Designing a minibinder for a Cohaesibacter acyl carrier protein

The target, an acyl carrier protein from Cohaesibacter: MTELNDISLEALIRWMKLHLATVLGEPVEQIATDACLSDFDLDSIDAVTMAFEMEERFGIPVNPETFMEGDLQIGQIAATISQG

The starting minibinder, 93 residues long: SPAAEFLESMLGFGLSVVIEWFKENGPDGPILSEEEVFEKHPDVKKLADLYDQLVASRGTPEYEEKLEETGEMMLIVLRSIQRIRRERKRAAQ

Predicted starting complex, target first:
């Protein structure tokens, strides 16, 4: 079982990019770490999906609204989550 | 625990989002009632039933297991929705 304190920033960023690539149907290479989530036109289903997938993968409860706030970048969200 | 309580609230919010999606954007066209969504989509009905059971299990030893069951079912339903949405996106291209 993976402990929460073992989550690396790099692993979280990589997961987020892969997840977004799958949701959007785009190559993961086109998802930049400094991309704002608002640039992807995510809706409530996307936000809820990401929150539950993240909780399943890492055990971290994340408010789905975090993924709908317009000015947050992938790297910023990952850094916040990895720090607690 | 605080994390378990937060996850329960996430499941409640997620359930409402799922039901609204099926009402407005589901494969059966617009549906006006939650009850009709449940009749046409047994997986959504199961999720709703699990959530009700989760809420009823507060303060019991079964709460954590029910939380996991409901979360697993939520992911099954969400992944199904995302598959439909992706298929529609491809068909529109």
């Amino acid at each position: 079982m993976t402990e929460l304190n073992d989550i690396s920033l790099e692993a979280l960023i990589r997961w987020m990019k892969l997840h977004l690539a799958t949701v959007l149907g785009e190559p993961v290479e086109q998802i930049a770490t400094d991309a704002c989530l608002s640039d992807f036109d995510l809706d409530s289903i996307d936000a809820v999906t990401m929150a539950f997938e993240m909780e399943e993968r890492f055990g971290i409860p994340v408010n789905p609204e975090t993924f709908m706030e317009g000015d947050l970048q992938i790297g910023q969200i990952a850094a916040t989550i990895s720090q607690g | 625990s605080p994390a378990a309580e937060f996850l329960e609230s996430m499941l409640g919010f997620g359930l409402s989002v799922v039901i609204e999606w099926f009402k407005e954007n589901g494969p059966d066209g617009p549906i006006l009632s939650e009850e009709e969504v449940f009749e046409k989509h047994p997986d959504v009905k199961k999720l709703a039933d699990l959530y009700d059971q989760l809420v009823a299990s507060r303060g019991t030893p079964e709460y954590e297991e029910k939380l996991e069951e409901t979360g697993e079912m939520m992911l099954i339903v969400l992944r199904s929705i995302q598959r439909i949405r992706r298929e529609r996106k491809r068909a529109a291209q």

The site on the target is mostly helical. Nonpolar I45, V48, F52, P61 and P64 lie among acidic D43, D46, E53, E55 and E56, and the binder meets them with its first and fourth helices. All structures and outcomes here are computed predictions, not measurements. Each trial makes replacements in the binder's parent sequence, the best design so far, and is compared with it.

Problem: Trial 1 changes F to M at position 13, L to V at 78 and R to F at 79. F13 touches the target's V48 and P64, L78 touches V48 and F52, and R79 forms a salt bridge with E53. How does the design fare?

Solution: It ranks lower. M13 keeps only P64, V78 shifts to T49, and F79 meets E53 without a charge. Thinner packing and the lost bridge may both matter.

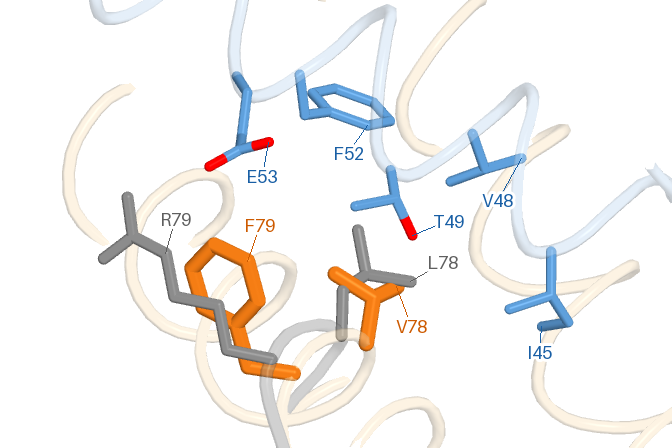
L to V at 78 and R to F at 79 near the target's V48, F52 and E53, with old side chains gray, new ones orange and target residues blue. Throughout, dashed lines are the polar contacts of just the one model drawn; the text counts only contacts that most of the models share.

Problem: F6 lies against the target's P61, V62 and N63, while Q82 hydrogen-bonds to D46 and T49. What follows from F to K at position 6 and Q to M at 82?

Solution: Predicted affinity rises, and this becomes the parent sequence. K6 touches P61 and hydrogen-bonds to its backbone, while M82 reaches V23. Either new contact could explain the gain.

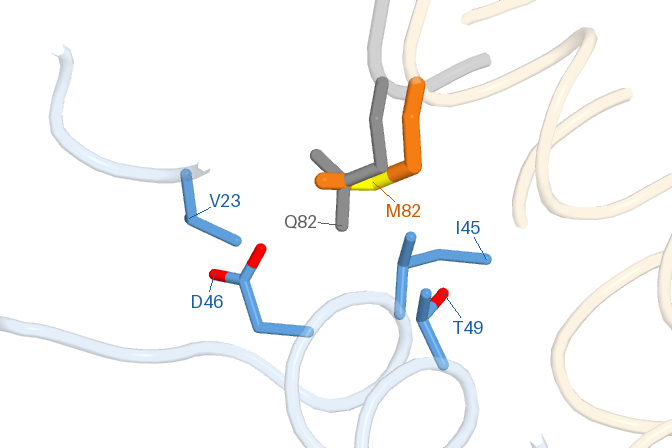
Q to M at 82, with the target's V23, D46 and T49.

Problem: Trial 3 makes A to M at position 3, L to F at 78 and R to L at 79. A3 grazes the target's P61, L78 covers V48 and F52, and R79 pairs with E53. What happens?

Solution: The design ranks far lower, with no reliable placement on the target. Crowding at 78 and lost charge at 79 are possible causes, but there are no contacts to check.

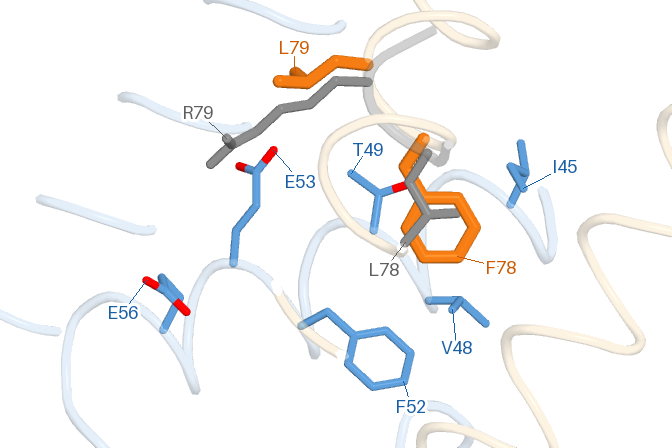
L to F at 78 and R to L at 79, near the target's V48, F52 and E53.

Problem: L78 contacts the target's V48 and F52, and M82 contacts V23. What about L to I at position 78 with M to K at 82?

Solution: Predicted affinity falls sharply. I78 keeps both partners and adds T49, while K82 leaves V23 for T49 and a salt bridge with E53. The binder's K89 loses its backbone hydrogen bond to the target's L24, so weaker contact along that edge may outweigh the gains.

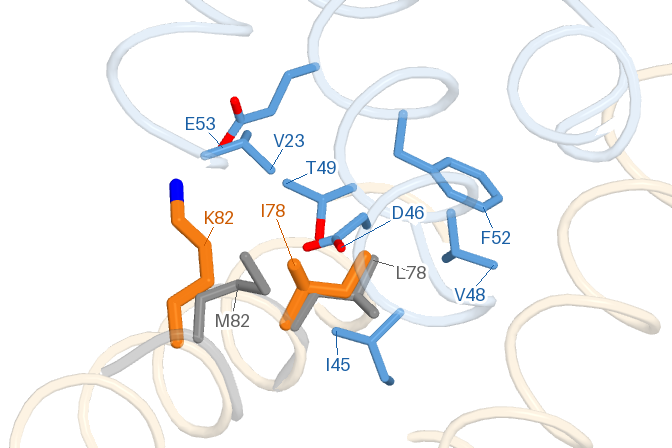
L to I at 78 and M to K at 82, with the target's V23, T49, F52 and E53.

Problem: K6 bonds to the backbone of the target's P61, and M10 spans A51, F52, P61 and V62. Where do K to Q at position 6 and M to V at 10 leave the design?

Solution: It ranks below the parent sequence. Q6 only brushes P61 and N63, and V10 touches just F52 and P64. Valine probably lacks methionine's reach, though the lost hydrogen bond could also count.

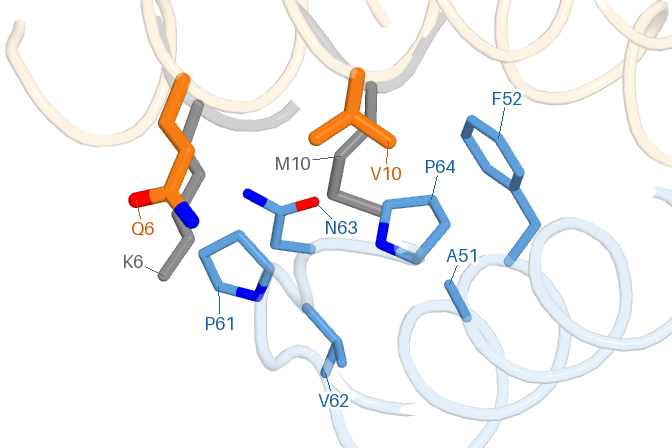
M to V at 10 and K to Q at 6, with the target's F52, P61 and P64.

Problem: Trial 6 combines M to V at position 10, R to V at 85 and K to M at 89. M10 lies across the target's A51, F52, P61 and V62, R85 bridges to D43 and D46, and K89 bonds to the L24 backbone. What is the result?

Solution: Predicted affinity falls steeply. V10 again meets only F52 and P64, V85 has no stable partner, and M89 touches L24 without the bond. The binder's K6 also leaves P61, suggesting that both ends of the interface loosen.

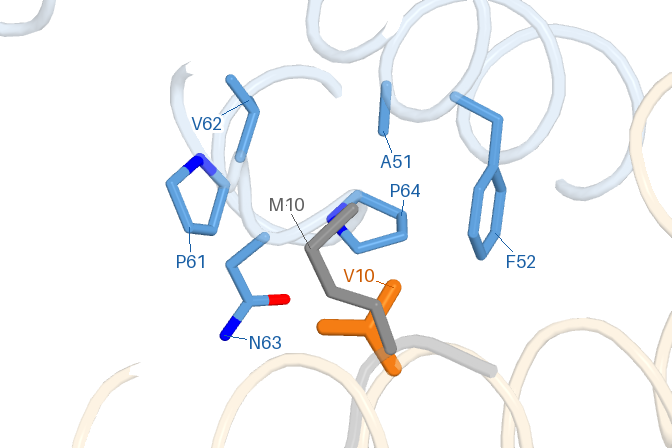
M to V at 10, with the target's A51, F52, P61 and P64.

Problem: L7 touches the target's E55, while R85 pairs with D43 and D46 and rests against I45. How do L to F at position 7 and R to S at 85 compare?

Solution: The pair ranks lower. F7 adds F52 and P61, but S85 makes no lasting contact, and the binder's K6 and K89 lose their hydrogen bonds. The added packing apparently cannot repay these losses.

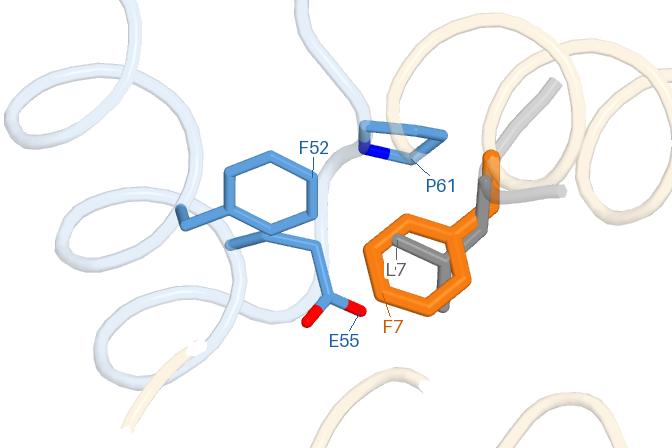
L to F at 7, with the target's F52, E55 and P61.

Problem: Trial 8 brings A to D at position 3, W to R at 21 and R to N at 79. A3 skims the target's P61, W21 covers I45, and R79 pairs with E53. Which way does the prediction move?

Solution: Predicted affinity falls. D3 contacts P61 and R21 still meets I45, but N79 hardly reaches E53. The missing salt bridge is a plausible cost, as is putting a charge beside nonpolar I45.

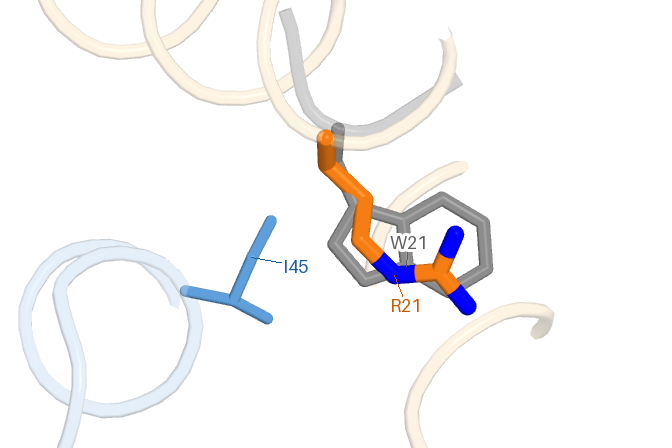
W to R at 21, beside the target's I45.

Problem: F13 contacts the target's V48 and P64, W21 contacts I45, and R79 bridges to E53. What comes of F to K at position 13, W to F at 21 and R to P at 79?

Solution: The design ranks much lower, and no trustworthy complex emerges. Proline may disrupt the fourth helix, and lysine may suit the nonpolar patch poorly.

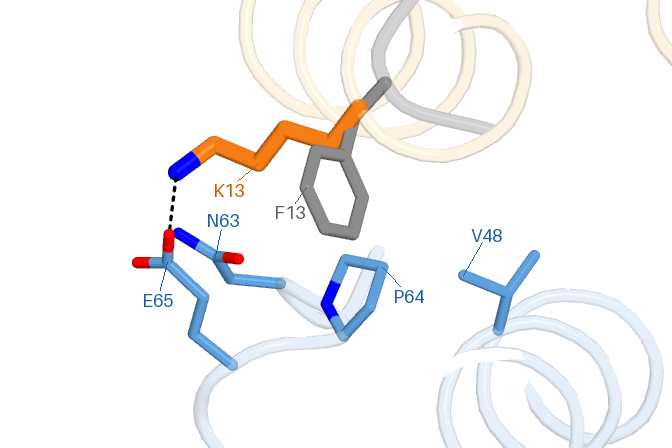
F to K at 13, with the target's V48 and P64.

Problem: Trial 10 makes M to L at position 10, V to L at 17 and R to H at 86. M10 spans the target's A51, F52, P61 and V62, V17 touches S44, I45 and V48, and R86 has no regular partner. How does it rank?

Solution: It ranks far lower. L10 meets only F52 and P64, L17 loses I45, H86 stays unengaged, and the binder's K6 leaves P61. Side-chain shape seems to matter as well as nonpolar character.

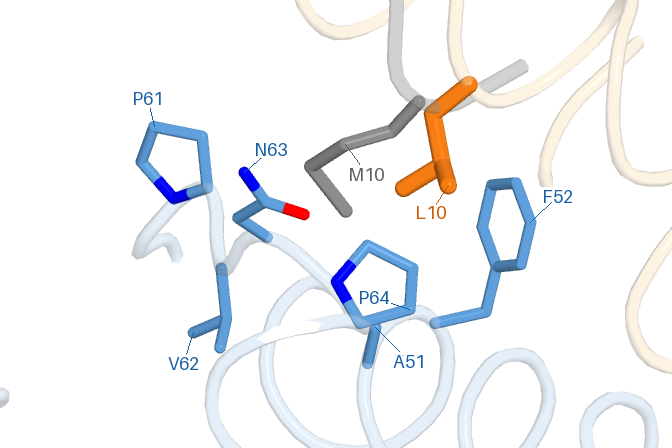
M to L at 10, with the target's F52, P61, V62 and P64.

Problem: K6 bonds to the target's P61, and G14 sits just within reach of V48. What do K to Q at position 6 and G to N at 14 do?

Solution: Predicted affinity falls a long way. N14 contacts V48, but Q6 disengages, the binder's L7 loses E55, and its M10 loses F52 and P61. A side chain at 14 may prop the helix away from the target.

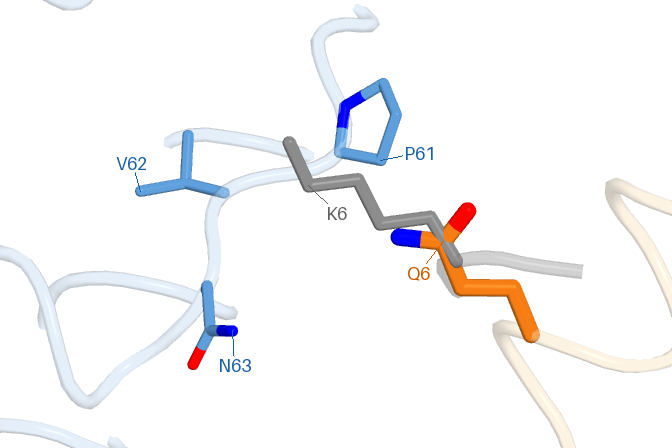
K to Q at 6, with the target's P61, V62 and N63.

Problem: L11 touches the target's F52, and L75 touches F52, E53 and E56. What is the effect of L to W at position 11 and L to R at 75?

Solution: The design ranks far below the parent sequence. W11 keeps F52, while R75 gives it up for salt bridges with E55 and E56. Disturbed packing around F52 probably costs more than the bridges return.

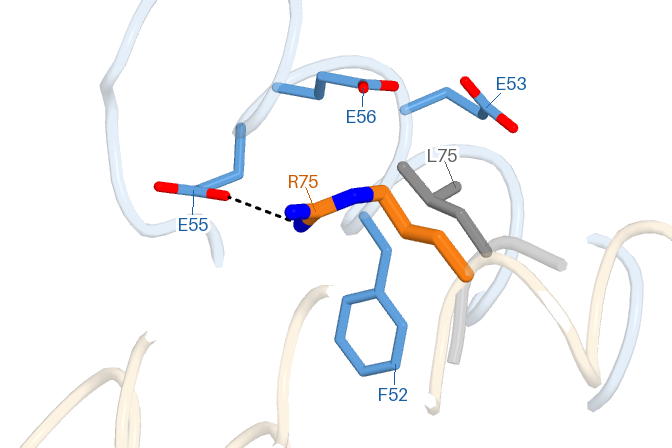
L to R at 75, with the target's F52, E55 and E56.

Problem: L7 meets the target's E55, and V18 lightly touches I45. How about L to I at position 7 with V to H at 18?

Solution: Predicted affinity falls heavily, and the binder finds no dependable position. That leaves no contacts to explain the result.

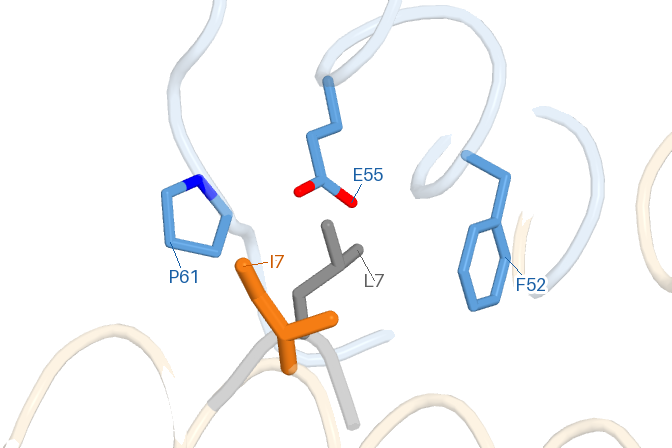
L to I at 7, with the target's F52, E55 and P61.

Problem: Trial 14 changes G to K at position 71, E to Q at 72 and R to K at 85. G71 and E72 have no consistent contacts, while R85 meets the target's D43, D46 and I45. What happens?

Solution: The design ranks higher and becomes the parent sequence. K71 lies against F52 and bridges to E55 and E56, Q72 hydrogen-bonds to E56, and K85 keeps arginine's partners. Better charge matching likely helps, although the binder's K6 loses its hydrogen bond and its E68 sits near the target's like-charged E56.

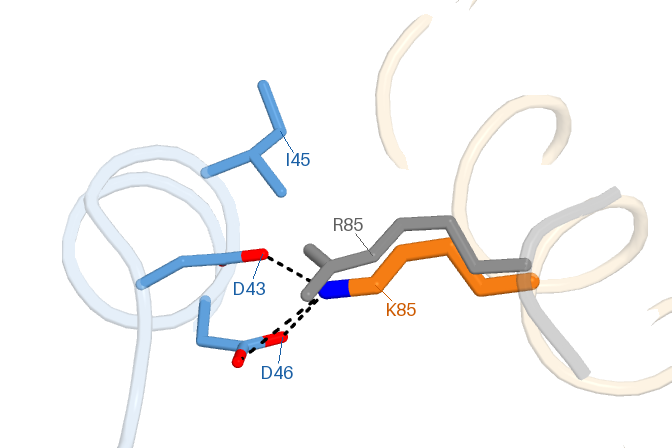
R to K at 85, with the target's D43, I45 and D46.

Problem: K71 engages the target's F52, E55 and E56, I81 touches I45, and K85 bridges to D43 and D46. What follows from K to R at position 71, I to M at 81 and K to A at 85?

Solution: There is a large fall in predicted affinity. R71 keeps its bridges but loses F52, M81 retains I45, and A85 loses steady contact. The binder's Q72 also releases E56. The missing charge at 85 and reduced cover on F52 are likely contributors.

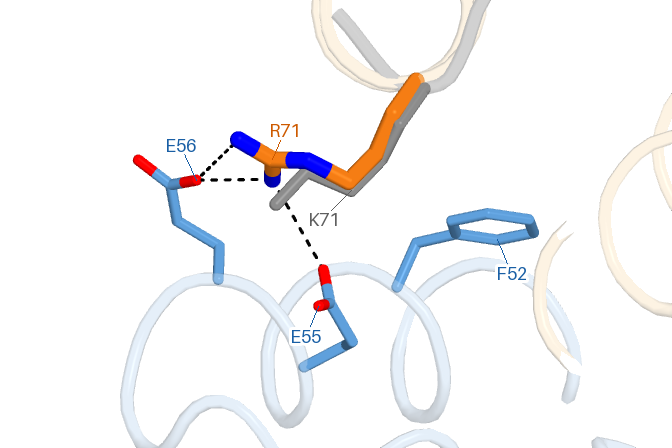
K to R at 71, with the target's F52, E55 and E56.

Problem: L78 now touches the target's I45, V48 and F52, and M82 touches V23 and T49. How do L to Y at position 78 and M to H at 82 fare?

Solution: They rank much lower. Y78 trades F52 for T49, H82 keeps only V23, and the binder's K71 also loses F52. The rings may fit poorly where flexible aliphatic chains sat.

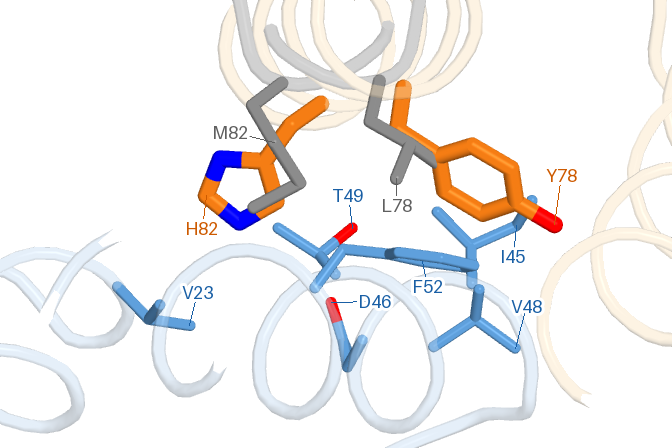
L to Y at 78 and M to H at 82, with the target's V23, T49 and F52.

Problem: A3 grazes the target's P61, and F13 contacts the target's V48, P64 and M68. What about A to P at position 3 and F to L at 13?

Solution: Predicted affinity holds about level, and the parent sequence stays. P3 remains peripheral, L13 keeps only P64, and the binder's L78 adds T49. An aromatic ring at 13 appears dispensable here.

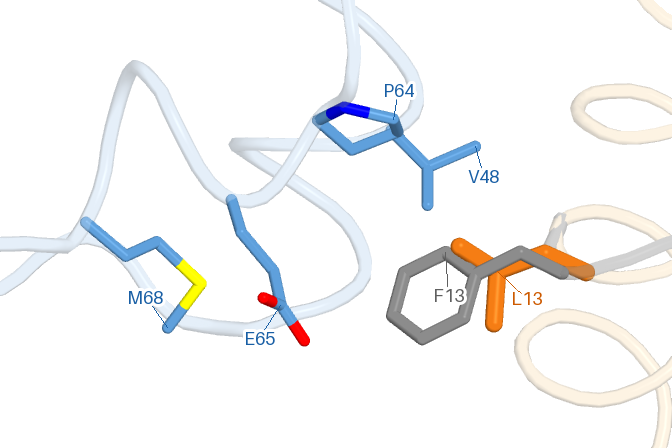
F to L at 13, with the target's V48, P64 and M68.

Problem: Trial 18 makes M to V at position 10, L to E at 78 and R to A at 79. M10 covers the target's A51, F52, P61, V62 and P64, L78 covers I45, V48 and F52, and R79 pairs with E53. What results?

Solution: The design ranks far lower. V10 keeps only F52 and P64, A79 loses the bridge, and E78 hydrogen-bonds to T49 but lies near negative E53. Repulsion and lost packing probably add up.

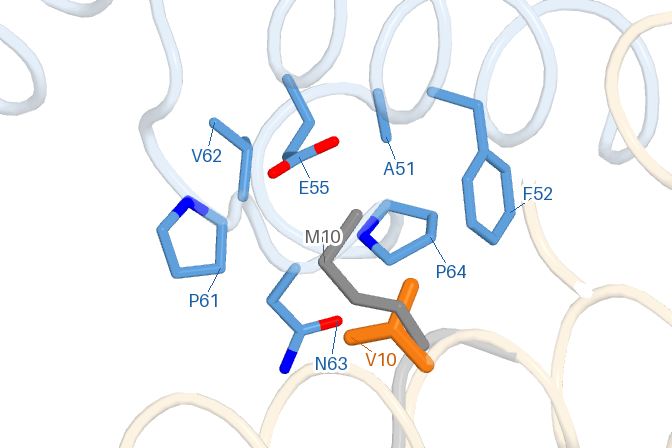
M to V at 10, with the target's A51, F52, P61, V62 and P64.

The best design comes from trial 14 and ranks far higher than the start, with a confidently predicted interface. It carries F to K at 6, G to K at 71, E to Q at 72, Q to M at 82 and R to K at 85.

Its sequence is: SPAAEKLESMLGFGLSVVIEWFKENGPDGPILSEEEVFEKHPDVKKLADLYDQLVASRGTPEYEEKLEETKQMMLIVLRSIMRIKRERKRAAQ

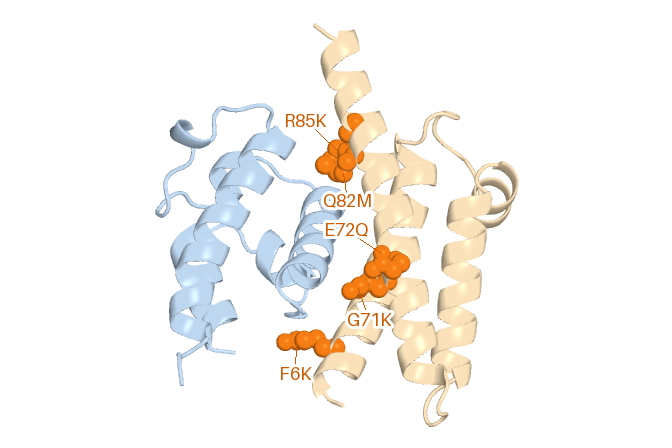
The final complex, with the target pale blue, the binder pale orange and side chains that differ from the start as orange spheres.

Because replacements always come in groups, lessons about single positions are inferences. The predictions favor a nonpolar center, with the binder's L7, M10, L11, M74, L75 and L78 around the target's F52, and the binder's V17, W21 and I81 against the target's I45. Every trial that replaces M10 or L78 ranks lower, even with a similar side chain. The favored design also has methionine at 82, reaching the target's V23, and lysine at 6, beside its P61, while position 13 seems to accept leucine.

Around that center, the predictions favor positive or polar partners for the target's acids: the binder's K71 for E55 and E56, Q72 for E56, R79 for E53, and lysine or arginine at 85 for D43 and D46. They disfavor removing the charge at 79 or 85, putting rings or an acid at 78, and gaining salt bridges at the expense of packing against the target's F52 or V23.